A nanobody against a bacterial DUF5615 protein

The starting design is a nanobody that sits across helices and strands of its target, a bacterial DUF5615 domain-containing protein. Every structure and outcome here is computed, not measured.

Target sequence: MKLLLDQGLPRSAAILLRESNVDAVHVGEIAMSESEDLDIITRADQDNRIVVTLDADFHTLLALNELTSPSVIRIRIEGLKAEALKKLLLAVIIECTEDLQNGSAITIDSNRVRIRKLPLIHS

Starting nanobody: QLQLVESGGGLVQAGGSLRLSCTASGSTDDMGWFRQGPGKEREFVASIIVSNGNTYYVDSVKGRFTISRDNAKNTLYLQMNSLKSEDTAVYYCAARGLGGGIDYDHWGKGTRVTVSS

This is the structural model for those sequences.
Amino acid sequence: MKLLLDQGLPRSAAILLRESNVDAVHVGEIAMSESEDLDIITRADQDNRIVVTLDADFHTLLALNELTSPSVIRIRIEGLKAEALKKLLLAVIIECTEDLQNGSAITIDSNRVRIRKLPLIHS
Amino acid sequence: QLQLVESGGGLVQAGGSLRLSCTASGSTDDMGWFRQGPGKEREFVASIIVSNGNTYYVDSVKGRFTISRDNAKNTLYLQMNSLKSEDTAVYYCAARGLGGGIDYDHWGKGTRVTVSS
Repeated sequence: MKLLLDQGLPRSAAILLRESNVDAVHVGEIAMSESEDLDIITRADQDNRIVVTLDADFHTLLALNELTSPSVIRIRIEGLKAEALKKLLLAVIIECTEDLQNGSAITIDSNRVRIRKLPLIHS
Repeated sequence: QLQLVESGGGLVQAGGSLRLSCTASGSTDDMGWFRQGPGKEREFVASIIVSNGNTYYVDSVKGRFTISRDNAKNTLYLQMNSLKSEDTAVYYCAARGLGGGIDYDHWGKGTRVTVSS
């Protein structure tokens, strides 16, 4: 399972994930810190990476462009430090492996995980 | 329950302008406009993200339509300029609720726009 962490997430979380044998890269590590969200989606799809973000914009772009990949995880929990974010993402990867492999939009808040198979809107 | 009420539809000549409104009864993550033309599937038109104000448009309306929101009134607008006959459709206001919805899960009843040649 390969991840691409968006600019709003701590760069050190990618390092912690790699130490736990998850192939995670932060946009800042690949010179994409100022890239537009659609460019980030395109790069993640090319590299077979799941996008991890705090922003609603990525799900809107999936819907607008009727995309079936990449999977996008939106985190709606505020104030997560890198260690807690790593633990959360490890748990989500384990629990949602099939959904993430098959193209899904996922939202995580303090109380639940919501999952929708891509494409959004087209069904 | 979140409710969305559209208004502002009507008959207009090609090249003309029309402004749609949609009032939401509560808070939303984002709001948008969709449309369904005669014999066609419903399609995305435009959206605005409430938290950051970012806007998104389908290519066929870029430069002609402008989405905006009055946060104080929970009201969404769609300013439609340079209207064409292919813009004829029922226009729906849609929203993602604050409950973490991934899809647009709240919909208005729609307002009809007819563009005559």

Numbering is sequential along each chain and follows no antibody scheme. Residues belong to the binder unless marked as the target's.

On the helical side, Tyr56 lies against target Asp57, Thr60, Leu61 and Leu64, and joins Asn52 and Asn54 in hydrogen bonding to that aspartate. Ile49 also touches target Asp57, Phe44 meets target Leu64, and Asp30 and Arg96 hydrogen bond to target Thr60. Ile102 rests on the strands, while Phe34 and Tyr104 meet target loop residue Ile121. Asp29 forms salt bridges with target Arg74 and Arg76, and Asp103 with target Arg116. This design is the first lead, and each mutant is made from the current lead and compared with it.

1. Ile102→Leu with Asp103→Arg likely makes a far looser binder than the current lead, according to the prediction. Ile102 fits against target Ala105 to Thr107, Arg114 to Ile115, Arg116 and Leu120, and Asp103 pairs with target Arg116. The mutant cannot be placed reliably. Setting arginine against arginine is a plausible cause, but the reshaped side chain at 102 may share the blame.

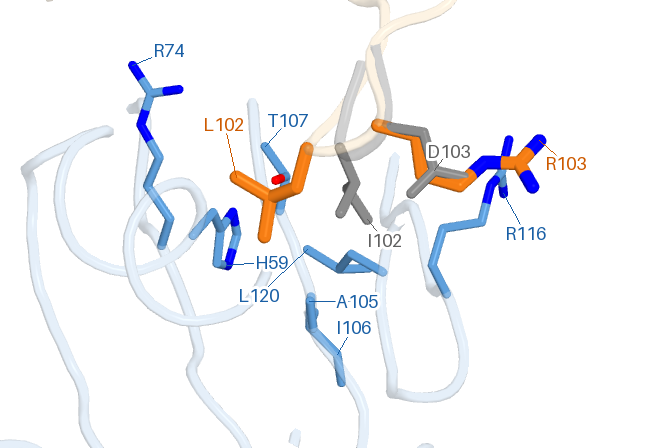
Ile102→Leu and Asp103→Arg overlaid on the earlier pose, with old side chains gray, new ones orange, and target residues, including Ile106 and Arg116, blue. Each close-up shows one of several predicted models, with close polar atoms joined by dashes; the description keeps to bonds found in a majority of the models.

2. Consider Asp29→Pro, which is predicted to worsen binding greatly. The aspartate bridges to target Arg74 on a strand and target Arg76 in a loop, and without it no dependable pose emerges. Proline removes the charge and constrains the backbone, either of which could matter.

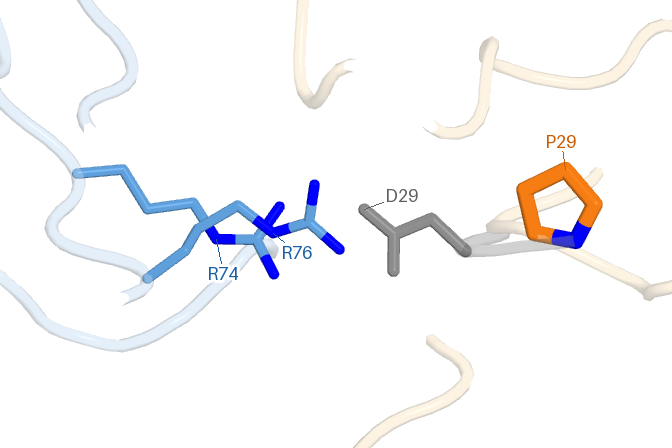
Asp29→Pro overlaid on the earlier pose, beside target Arg74 and Arg76.

3. Introducing Gly99→Gln is expected to leave binding about the same. The glycine only grazes target Arg76, Asp109, Arg112 and Arg114, whereas the glutamine gains a backbone-mediated hydrogen bond with target Arg114. That bond apparently brings little net benefit, and the starting design remains the lead.

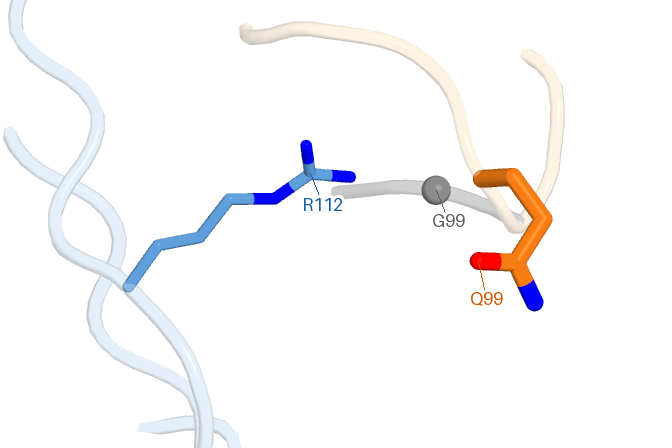
Gly99→Gln beside target Arg112.

4. The mutant with Gly100→Pro and Tyr104→Val is predicted to be a better binder. Gly100 only brushes target Arg76, Thr107 and Arg114, but in a shifted pose the proline nestles against target Ala63, Leu64 and Ile121. Val104 gives up the tyrosine's contact with target Ile121. Asp30 and Arg96 release target Thr60, and Ile102 leaves target Ala105. Asp30 now pairs with target Arg74 and Asp105 with target Arg76, although Arg96 also nears the latter's like charge. New nonpolar packing and ion pairs may explain the gain, but neither swap can be credited alone. Both are carried forward.

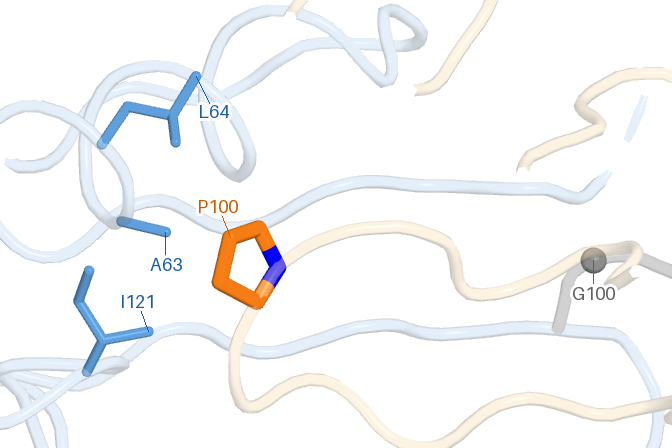
Gly100→Pro near target Ala63, Leu64 and Ile121, with the old binder overlaid on the new pose.

5. Tyr56→Leu is predicted to make the binder far looser than the current lead. The tyrosine hydrogen bonds to target Asp57 and covers target Thr60, Leu61 and Leu64 on the helical face. The mutant finds no convincing pose, which suggests that a smaller, purely nonpolar side chain cannot replace the ring and its hydroxyl.

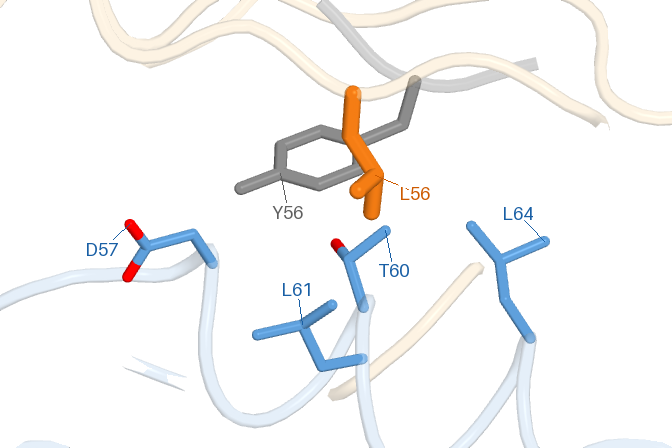
Tyr56→Leu with target Asp57, Thr60, Leu61 and Leu64.

6. Consider Asp103→Phe, which sharply worsens computed binding. In the current lead, Asp103 leans on target Arg114 and forms a salt bridge with target Arg116. With phenylalanine, the binder's placement becomes uncertain. A bulky neutral ring is presumably a poor substitute for a carboxylate on this basic strand.

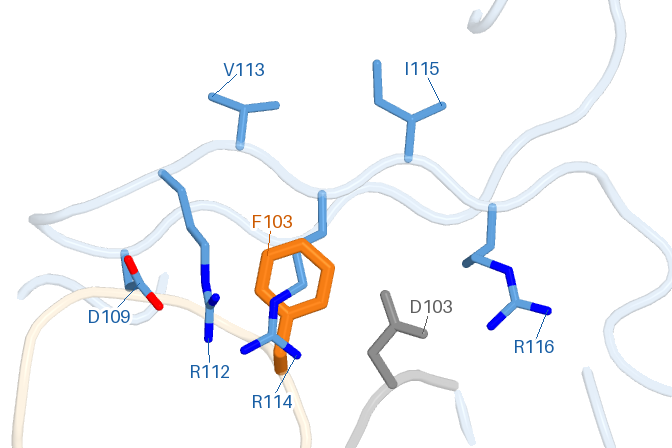
Asp103→Phe overlaid on the earlier pose, near target Arg112, Arg114 and Arg116.

7. Introducing Asp29→Gln with Asp105→Glu is expected to lower binding greatly. Asp29 pairs with target Arg74 and Arg76, while Asp105 pairs with target Arg76, Arg112 and Arg114 despite lying near target Asp109. No reliable pose survives. One swap removes a charge and the other extends one farther from the backbone, and their effects cannot be separated.

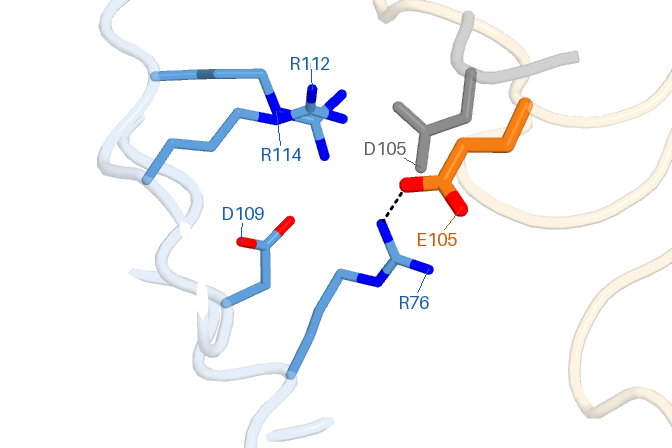
Asp105→Glu with target Arg76, Asp109, Arg112 and Arg114.

8. The Asp105→Ile mutant is modelled as a much worse binder. Isoleucine cannot supply the aspartate's salt bridges to target Arg76, Arg112 and Arg114, and the complex has no well-defined arrangement. Attraction to these arginines seems to outweigh any repulsion from target Asp109.

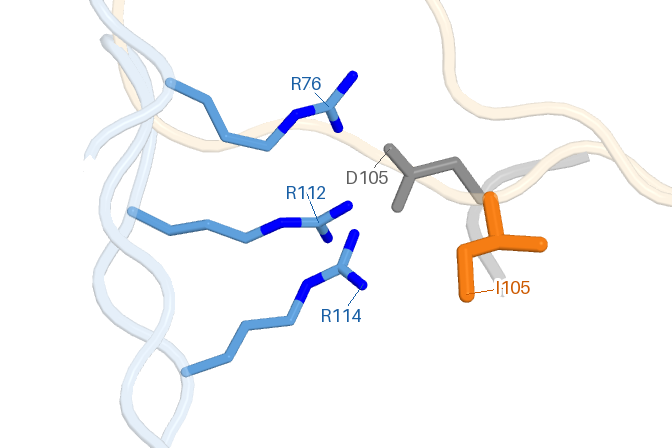
Asp105→Ile overlaid on the earlier pose, among target Arg76, Arg112 and Arg114.

9. Asp103→Gly with Asp105→Lys makes the binder, by prediction, far looser than the current lead. The swaps remove the acids facing target Arg76, Arg112, Arg114 and Arg116, and lysine adds a positive charge there. The mutant cannot be placed with confidence, consistent with a loss of charge complementarity.

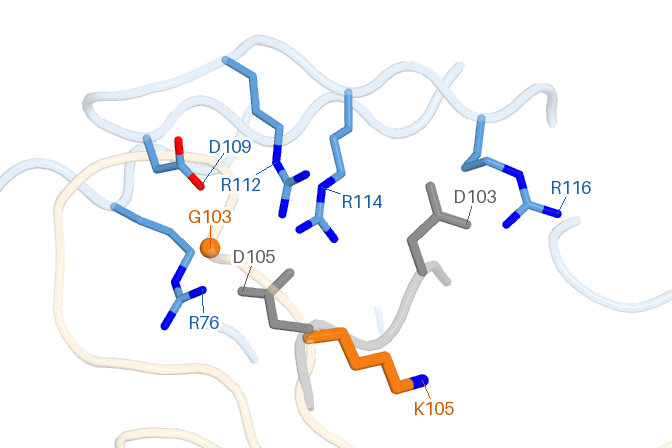
Asp103→Gly and Asp105→Lys overlaid on the earlier pose, near target Arg76, Arg112, Arg114 and Arg116.

10. Consider Asp29→Leu with Ser47→Gly, which together worsen predicted binding. Leucine forfeits the salt bridges to target Arg74 and Arg76, and glycine loses the serine's faint touch on target Thr60. Neither new residue makes a lasting contact. The lost charge is the likelier cause, though this mutant does not isolate it.

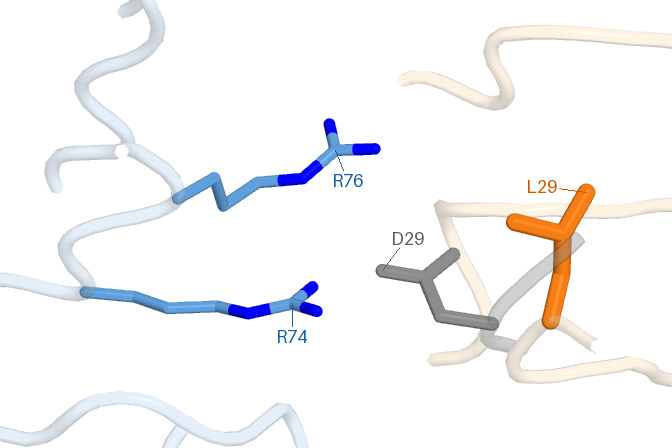
Asp29→Leu beside target Arg74 and Arg76.

11. Introducing Tyr56→Ile is expected to lower binding severely. Isoleucine still touches target Asp57, Thr60 and Leu61, but it neither hydrogen bonds to the aspartate nor reaches target Leu64. Asn52 also loses its bond to target Asp57, and Asp103 its bridge to target Arg116. Fresh packing by Phe44, Pro100 and Ile102 apparently cannot compensate. As with leucine, the tyrosine's reach and polar tip seem to be missed.

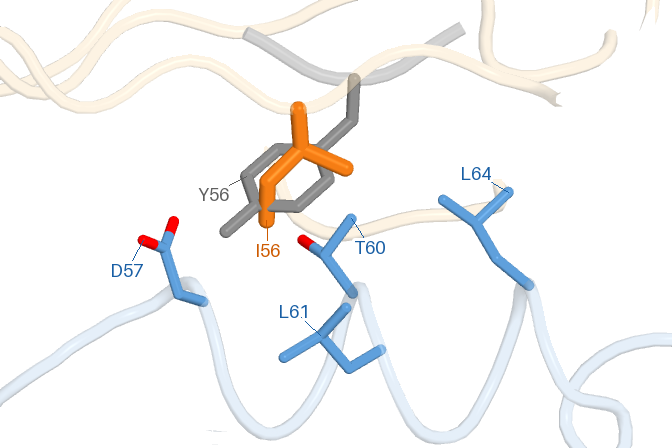
Tyr56→Ile with target Asp57, Thr60, Leu61 and Leu64.

12. The mutant with Asp30→Val and Asp103→Pro is computed to be a much worse binder. In the current lead these aspartates pair with target Arg74 and Arg116, respectively, and the mutant has no trustworthy pose. Either lost charge could be responsible, as could proline's restriction of the binder loop.

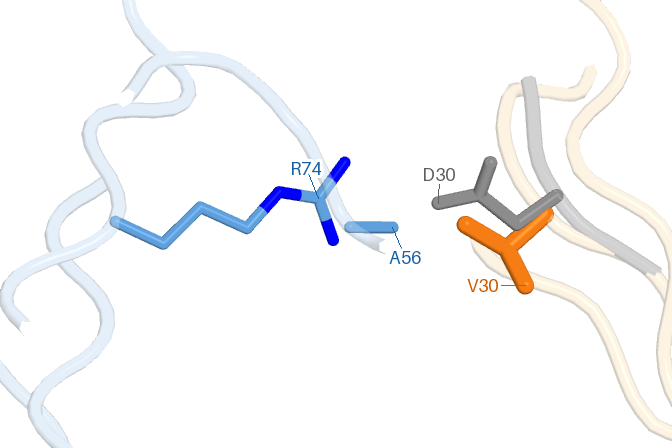
Asp30→Val overlaid on the earlier pose, near target Ala56 and Arg74.

13. Tyr56→Ser with Gly101→Met is predicted to make a far looser binder than the current lead. Serine keeps a hydroxyl but is probably too short to span target Asp57 to Leu64 as tyrosine does. Methionine adds bulk where glycine skims target Arg116, Leu120 and Ile121. No clear pose results, and either swap may contribute.

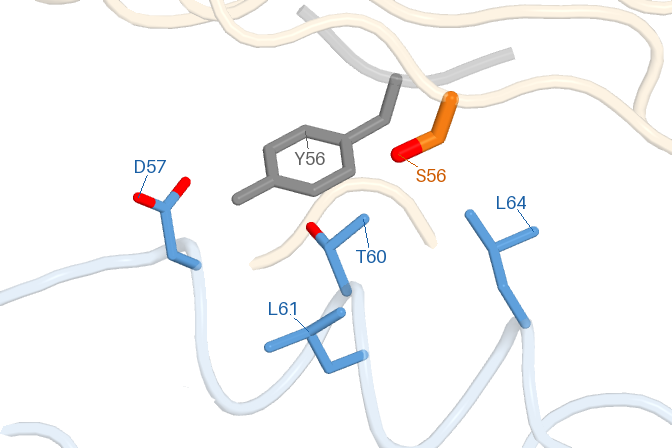
Tyr56→Ser with target Asp57, Thr60, Leu61 and Leu64.

14. Consider Ser47→Gln, which improves predicted binding. Serine scarcely reaches target Thr60 on the helical face, whereas the longer glutamine hydrogen bonds to it. Arg96 also ceases to sit close to target Arg76. The added bond and the eased repulsion plausibly both help, and this mutant becomes the current lead.

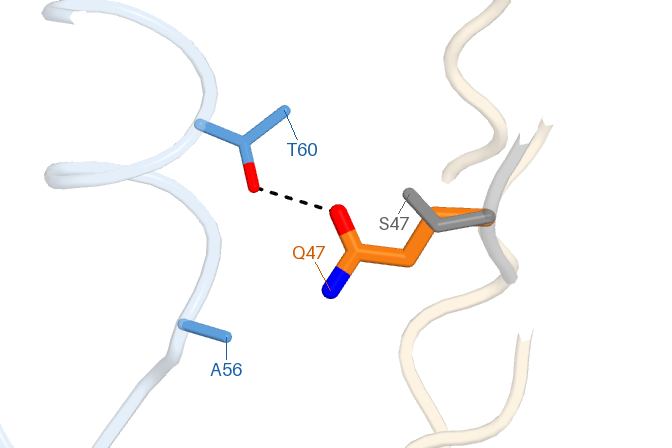
Ser47→Gln beside target Ala56 and Thr60.

15. Introducing Ile49→Phe is expected to lower binding greatly. Both side chains lie against target Ala56 and Asp57, so the visible losses are elsewhere. Asp29 and Asp30 part from target Arg74, and Ser51 loses a hydrogen bond to target Asp55. The larger ring may push these neighbors out of register.

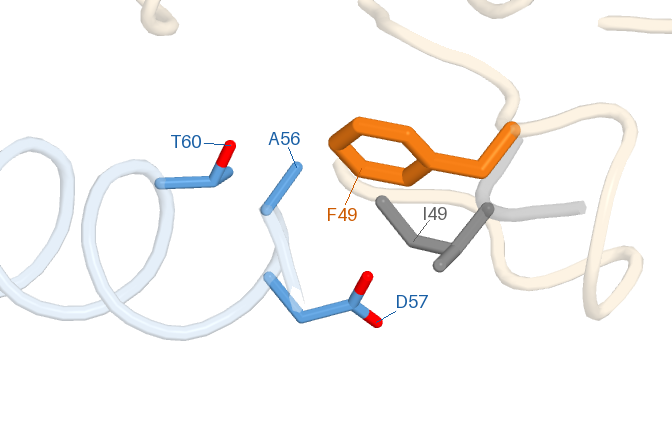
Ile49→Phe with target Ala56, Asp57 and Thr60.

16. The Asp105→Asn mutant is predicted to be a much worse binder. Salt bridges to target Arg76, Arg112 and Arg114 give way to a hydrogen bond with target Arg114, and a new backbone-mediated bond between Gly101 and target Arg116 does not offset the loss. Because asparagine nearly matches aspartate in shape, this is the clearest sign that the charge itself matters.

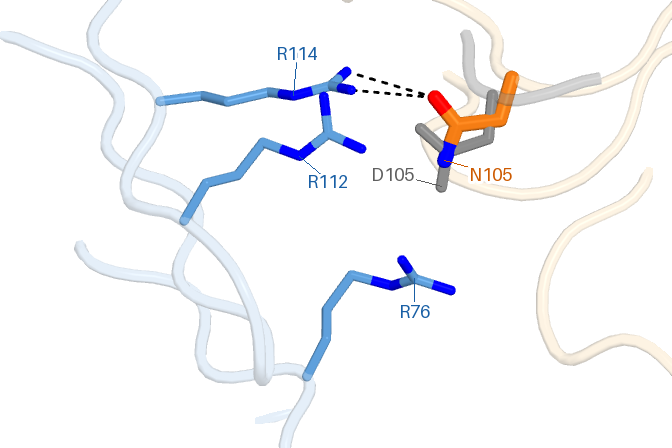
Asp105→Asn among target Arg76, Arg112 and Arg114.

17. Ile49→Leu makes the modelled binder looser than the current lead. Leucine meets target Ala56 and Asp57 just as isoleucine does, so the contacts do not explain the decline.

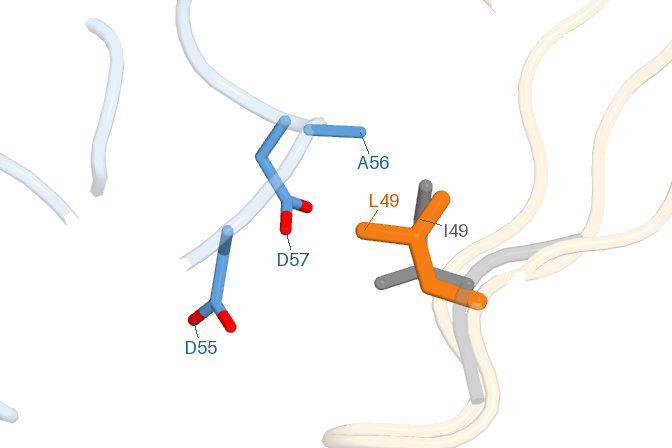
Ile49→Leu with target Asp55, Ala56 and Asp57.

18. Consider Arg96→Phe, which is predicted to improve binding. The arginine only grazes target Arg76, and phenylalanine has no steady target contact, but the pose shifts. Gly97 gains a backbone hydrogen bond to target Arg76, Leu98 settles against target Arg114, and Pro100 reaches target Ala105. In exchange, Asp29 and Asp30 release target Arg74, and Ile49 leaves target Asp57. The benefit seems indirect, perhaps from reshaping the binder loop or removing a positive charge near a basic surface. The swap is kept.

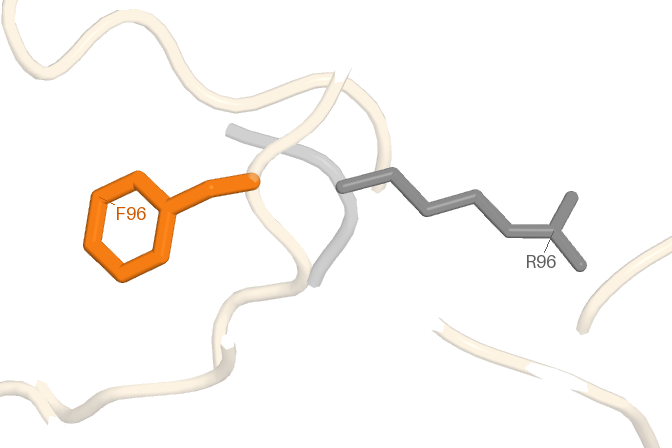
Arg96→Phe with the old binder overlaid on the new pose and no target residue close enough to draw.

The best design combines Ser47→Gln, Arg96→Phe, Gly100→Pro and Tyr104→Val. It is predicted to bind far better than the starting design, and its interface is modelled with confidence.

Final nanobody: QLQLVESGGGLVQAGGSLRLSCTASGSTDDMGWFRQGPGKEREFVAQIIVSNGNTYYVDSVKGRFTISRDNAKNTLYLQMNSLKSEDTAVYYCAAFGLGPGIDVDHWGKGTRVTVSS

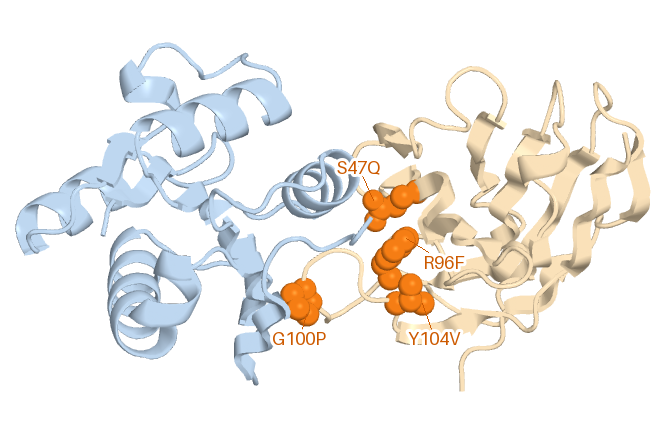
The final complex, with the target pale blue, the binder pale orange, and side chains that differ from the start as orange spheres.

On the target's helical face, the predictions favor hydrogen bonding combined with nonpolar cover. Tyr56 supplies both, Asn52 and Asn54 join it at target Asp57, Gln47 reaches target Thr60, and Phe44 covers target Leu64. Isoleucine is preferred at 49 over leucine or phenylalanine. The binder's long loop adds nonpolar packing: in the final pose, Leu98 meets target Arg114, Pro100 lies on the strands at target Ala105, Ile106 and Arg114 to Arg116, and Ile102 touches target Ala63 and Ile121.

Opposite the target's arginines, the predictions favor aspartates. Asp29 pairs with target Arg76 and Asp103 with target Arg116. Asp105 is not among the final pose's steady contacts, but every mutant that replaces it in earlier leads fares far worse. At 96, neutral phenylalanine is favored over arginine. The changes to avoid, by these predictions, are neutralizing or reversing those acids, trading Tyr56 for a smaller side chain, and adding bulk at 49.